Student: The target is the Fis family transcriptional regulator from Caballeronia humi.

Target sequence: MKKVSHPLKVGMRGTAVVRLHDALQLCLDLGILLAESPRDRAQFALALAHDRARALYGDATATLVNRFQGEHRLLTNGEVDAAVADALNELMRGWDSVTLH

Starting minibinder sequence: MREKIYRYYRSLSPEDREVAKEVAEQLIRMFEKDGDEENAEKARNILRFLELADEEDREGAKETLEKIDEEFIRGFFSALLSAIQ

Predicted complex (target, then binder):
Amino acid sequence: MKKVSHPLKVGMRGTAVVRLHDALQLCLDLGILLAESPRDRAQFALALAHDRARALYGDATATLVNRFQGEHRLLTNGEVDAAVADALNELMRGWDSVTLH
Amino acid sequence: MREKIYRYYRSLSPEDREVAKEVAEQLIRMFEKDGDEENAEKARNILRFLELADEEDREGAKETLEKIDEEFIRGFFSALLSAIQ
Repeated sequence: MKKVSHPLKVGMRGTAVVRLHDALQLCLDLGILLAESPRDRAQFALALAHDRARALYGDATATLVNRFQGEHRLLTNGEVDAAVADALNELMRGWDSVTLH
Repeated sequence: MREKIYRYYRSLSPEDREVAKEVAEQLIRMFEKDGDEENAEKARNILRFLELADEEDREGAKETLEKIDEEFIRGFFSALLSAIQ
């Protein structure tokens, strides 16, 4: 997967935002972003697909970044800074290593 | 790609195929509410693919996927995979 860049925040559009969307979707799939129920996970994924189709850092994207920050004890502001990007990129690098088998 | 997507969808349980149609229908409503006709039409074509695939119209389903860009298709199936866990 391509690396997540920073800074990213609500209102931004483009390829860098789509890379973030793919990283967040991976986190949902792996249980790294925790949903309270399967229904909640399905709703997060739907909202993420909606933002992704528009290449938009929308409210759904900000919500998931905020949840990631809280779960990883980062500054919780719903924006991708260096710490968020580094954490996501480290997780994706580890996943690529596991899937190379 | 189109043949692999058809085969994947056909391998799903009837329950999971219903979830797929629900996801597509919700995306249609979300894009329609936005006034985003371009993405709404892509989501409608996903739903048509799912319906044709349920009827085992393999060629019609694959032809419908030709109308949709690969990135949109990938986004839809990623959301579906999360929904049917």

Tutor: All the structures and binding effects we discuss are computed predictions, not measurements.

Student: What happens with L27I and D36F in the binder?

Tutor: Binder Leu27, in helix 2, rests against target Leu46 and His50, while the binder's loop residue Asp36 just grazes target Arg54. This design is expected to be a much weaker binder than the start, our reference. It has no reliably predicted pose, so its contacts are unknown. Isoleucine's branch near the backbone may fit poorly, or losing a negative charge near Arg54 may matter.

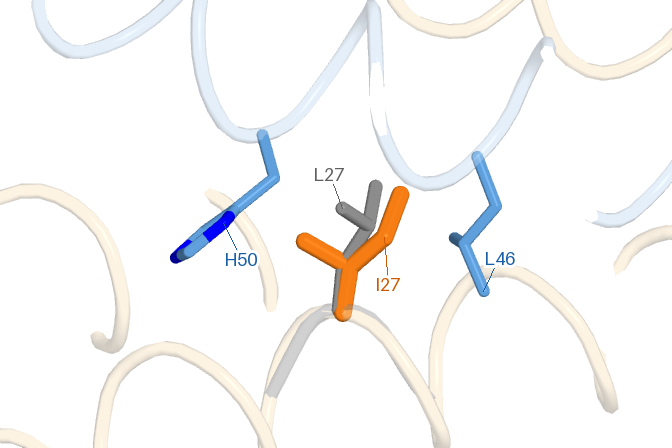
L27I overlaid on the reference pose near target Leu46 and His50, with the old side chain gray, the new one orange and target residues blue. Each close-up shows one of several predicted models, with close polar atoms joined by dashes; only those that persist from model to model count as bonds in the text.

Student: What about F31Y?

Tutor: Binder Phe31, also in helix 2, lies against target His50, Ala53 and Arg54. With tyrosine, the design is expected to be a far weaker binder, and its placement on the target is uncertain. Tyrosine adds only a hydroxyl, so the site may lack room for it or a partner to hydrogen-bond with it.

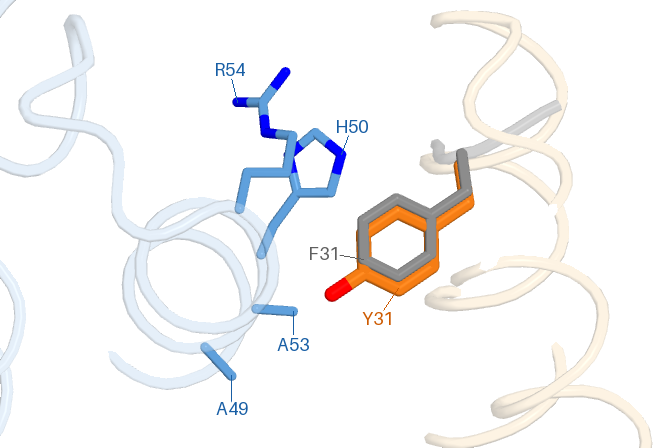
F31Y beside target Ala49, His50, Ala53 and Arg54.

Student: How do A79V and S82E fare together?

Tutor: Both sit in binder helix 5. Ala79 touches target Ala45, and Ser82 hydrogen-bonds to target Gln25 and Asp29, with a backbone hydrogen bond to target Arg41. We expect a much weaker binder, with no dependable pose. Valine could crowd Ala45, and glutamate could repel Asp29, but this design cannot separate the effects.

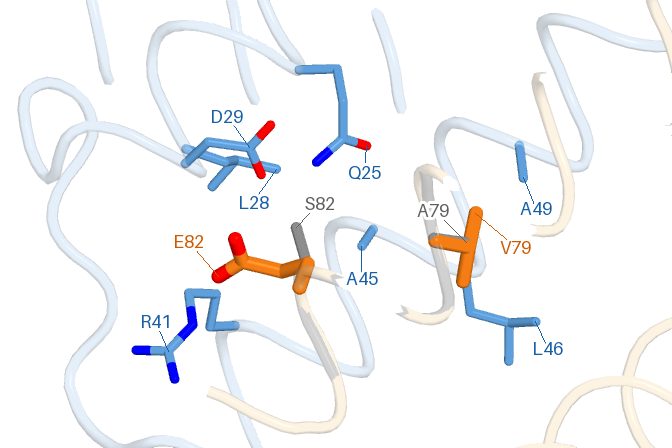
A79V and S82E overlaid on the reference pose near target Gln25, Asp29, Arg41 and Ala45.

Student: And L27M alone?

Tutor: This replaces the binder leucine that meets target Leu46 and His50. The design is expected to bind much more weakly, and no trustworthy complex emerges. Methionine is hydrophobic too, but longer and more flexible, which suggests that leucine's particular shape matters.

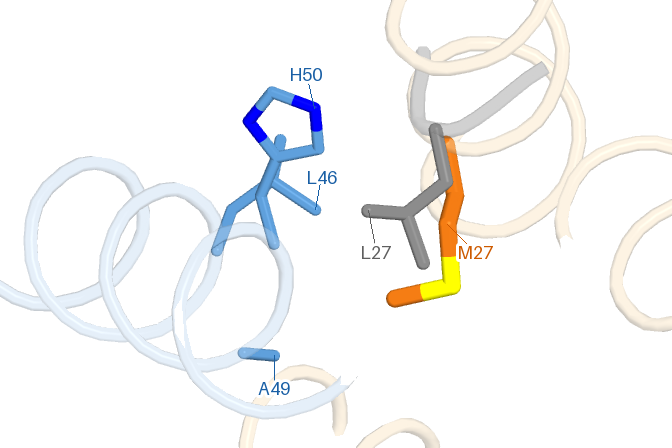
L27M beside target Leu46, Ala49 and His50.

Student: What does A79G do?

Tutor: It removes the methyl group that binder Ala79 sets against target Ala45. A far weaker binder is expected, with no clear docking position. Glycine probably gives up that close packing and also makes the helix less stable.

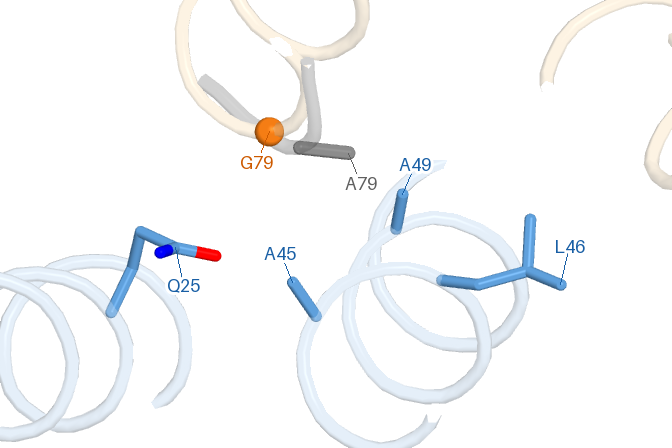
A79G overlaid on the reference pose near target Gln25, Ala45, Leu46 and Ala49.

Student: How about D34E with R74S?

Tutor: Binder Asp34, in helix 2, hydrogen-bonds to target His50 and forms a salt bridge with target Arg54. Binder Arg74, in helix 5, pairs with target Asp22, though it also lies near the like charge of target Arg52. This design is expected to be a much weaker binder, and its contacts are unresolved. Glutamate keeps the charge but may reach too far, while serine cannot form the salt bridge to Asp22. Either could be responsible.

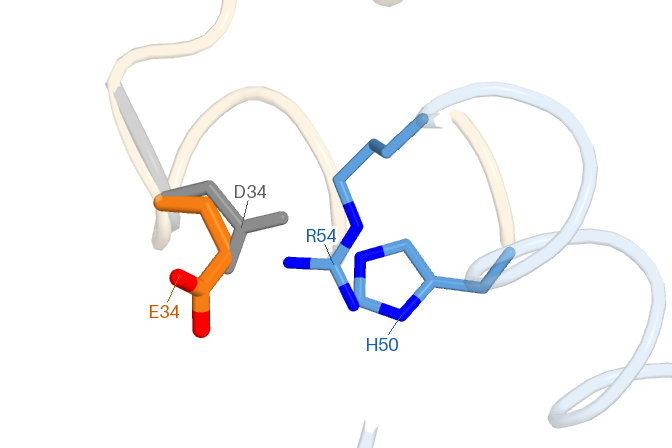
D34E overlaid on the reference pose near target His50 and Arg54.

Student: What comes of L27Y plus F31I?

Tutor: Binder Leu27 and Phe31 sit a helical turn apart, together covering target Leu46, His50, Ala53 and Arg54. The expectation is a far weaker binder, without a credible pose. Moving the aromatic bulk from position 31 to 27 might crowd one spot and leave a gap at the other.

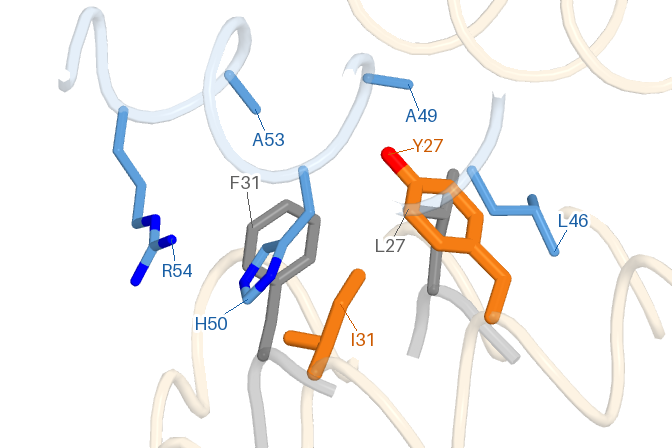
L27Y and F31I beside target Leu46, His50, Ala53 and Arg54.

Student: What if the change is S82K?

Tutor: Binder Ser82 supplies hydrogen bonds to target Gln25 and Asp29. With lysine, the design is expected to be a much weaker binder and cannot be placed reliably. Lysine might seem a natural partner for Asp29, but target Arg41 is also close, and a long side chain may not fit where serine does.

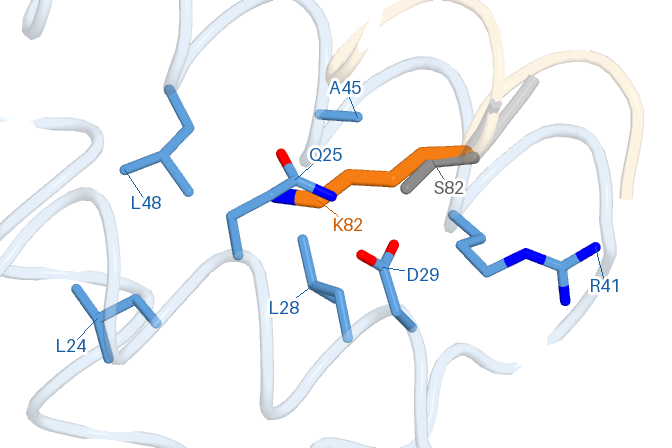
S82K overlaid on the reference pose near target Gln25, Asp29 and Arg41.

Student: And Y8W with L81A?

Tutor: Neither binder Tyr8, in helix 1, nor binder Leu81, in helix 5, touches the target consistently. The design is expected to be a stronger binder and becomes the reference, so both changes carry forward. The new residues make no lasting target contact either, although binder Gln85 gains a hydrogen bond to the backbone of target Asp29. Contacts at the changed positions don't explain the gain. The effect may be indirect, and neither change can be credited alone.

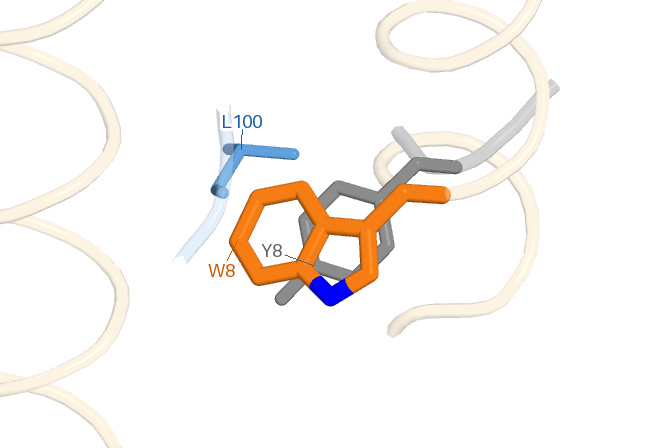
Y8W shown with target Leu100.

Student: On that reference, what do F31N and D34N do?

Tutor: Binder Phe31 and Asp34 both engage target His50 and Arg54, and the ring also covers target Ala53. A much weaker binder is expected, with no convincing pose. The changes remove an aromatic surface and a negative charge, so the loss could reflect packing, the salt bridge or both.

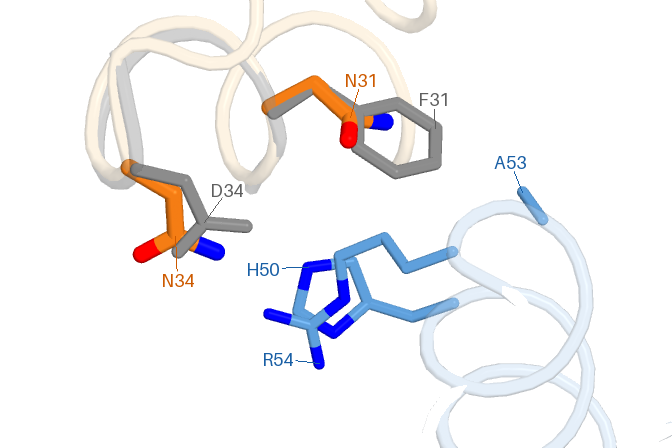
F31N and D34N overlaid on the reference pose near target His50, Ala53 and Arg54.

Student: How does A79L fare?

Tutor: Binder Ala79 sits against target Ala45. With leucine there, the design is expected to be a far weaker binder, its position on the target unclear. The helices probably approach too closely for a large side chain. Taken with glycine, and less directly the design containing valine, this suggests a space suited to a methyl group.

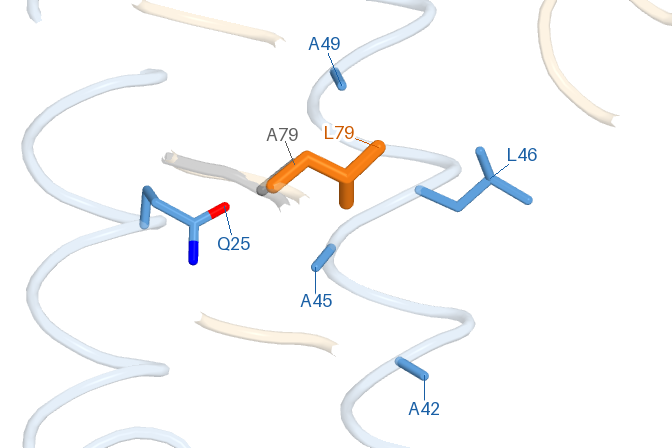
A79L overlaid on the reference pose near target Gln25, Ala42, Ala45 and Leu46.

Student: What about V23F?

Tutor: Binder Val23, in helix 2, only brushes target Leu46. This design is expected to be a stronger binder, and V23F joins the reference. Phe23 packs against target Ala45 and Leu46, so the larger ring likely covers hydrophobic surface that valine hardly reaches. The gain comes despite the loss of a backbone hydrogen bond between binder Gln85 and target Arg41.

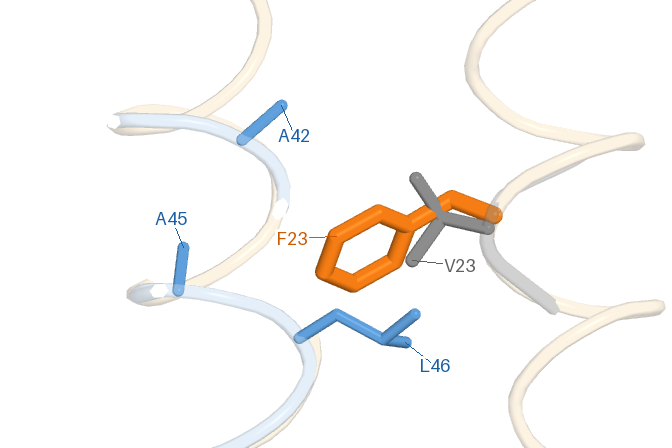
V23F beside target Ala42, Ala45 and Leu46.

Student: What does F31N do by itself?

Tutor: It takes away the binder ring lying on target His50, Ala53 and Arg54, this time leaving binder Asp34 in place. We expect a much weaker binder, and the new contacts cannot be assigned. A small polar amide probably cannot replace the broad nonpolar face of phenylalanine.

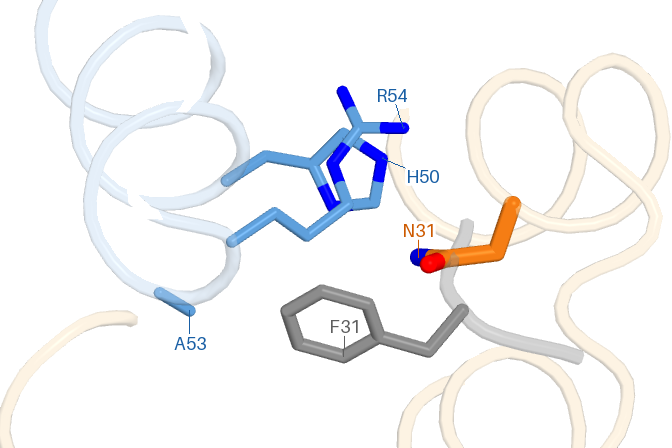
F31N beside target His50, Ala53 and Arg54.

Student: And F23A?

Tutor: In the reference, binder Phe23 covers target Ala45 and Leu46. The alanine design is expected to be a far weaker binder. Ala23 makes only glancing contact with Leu46 and does not pack against Ala45, supporting the idea that this position benefits from hydrophobic reach.

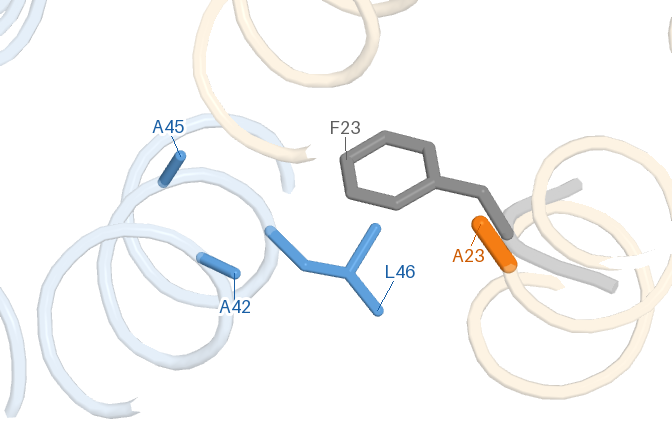
F23A beside target Ala42, Ala45 and Leu46.

Student: What happens with S82R?

Tutor: Binder Ser82 still hydrogen-bonds to target Gln25 and Asp29 in the reference. Arginine is expected to make a much weaker binder, with no well-defined pose. Lysine fares similarly, as does oppositely charged glutamate when paired with A79V, so excess length is a plausible common cause.

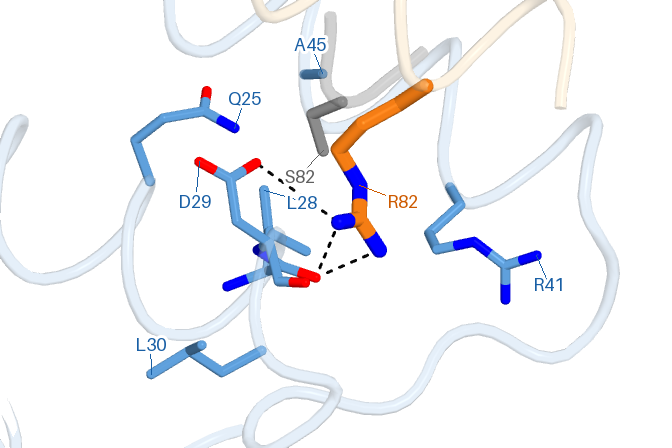
S82R beside target Gln25, Leu28, Asp29 and Arg41.

Student: How about D34N on its own?

Tutor: Binder Asp34 has a hydrogen bond to target His50 and a salt bridge to target Arg54. This design is expected to be a far weaker binder, and its arrangement on the target is uncertain. Asparagine is similar in size but neutral, which points to the charge being important. The earlier glutamate design hints that length matters too, though R74S confounds that comparison.

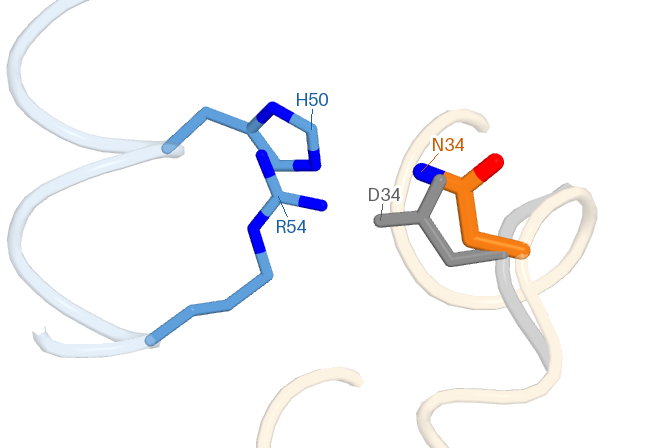
D34N overlaid on the reference pose near target His50 and Arg54.

Student: Which design is best overall?

Tutor: The one carrying Y8W, V23F and L81A. It is expected to be a much stronger binder than the start, and its interface is predicted with confidence.

Final sequence: MREKIYRWYRSLSPEDREVAKEFAEQLIRMFEKDGDEENAEKARNILRFLELADEEDREGAKETLEKIDEEFIRGFFSALASAIQ

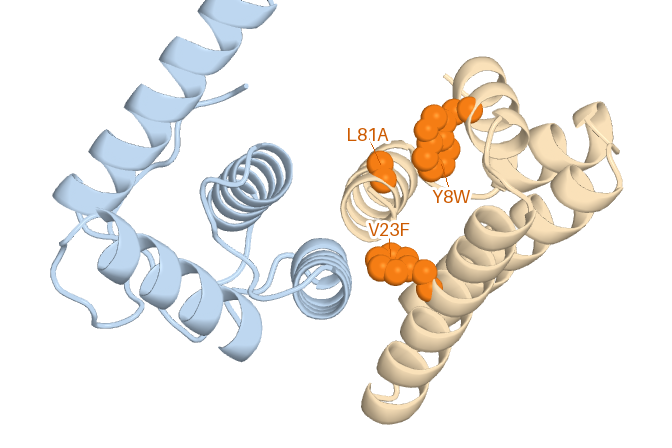
The whole final complex, with the target pale blue, the binder pale orange and side chains that differ from the start as orange spheres.

Student: So what does this target want from a binder?

Tutor: The predictions favor closely fitted hydrophobic packing along the target helix from Ala42 to Arg54. On binder helix 2, that means a large ring at Phe23, leucine's shape at position 27 and an unmodified phenyl ring at Phe31. On helix 5, it means a small alanine at position 79. Binder Gln26, Met30, Asn39, Phe72 and Ala83 also touch this surface, but their preferences are untested.

Among polar contacts, the predictions favor negatively charged binder Asp34 beside target His50 and Arg54, and small, hydrogen-bonding binder Ser82 beside target Gln25 and Asp29. Binder Glu71 and Arg74 form modelled salt bridges to target Arg52 and Asp22, respectively, though no design isolates their value. Binder Trp8 and Ala81 are favored as a pair, for unclear reasons.

In the binder, the predictions argue against shrinking position 23, reshaping 27, adding polarity at 31, neutralizing 34, putting glycine or a bulky residue at 79, and placing a long charged side chain at 82. Even changes that look conservative, such as F31Y, L27M and D34N, are expected to weaken binding greatly.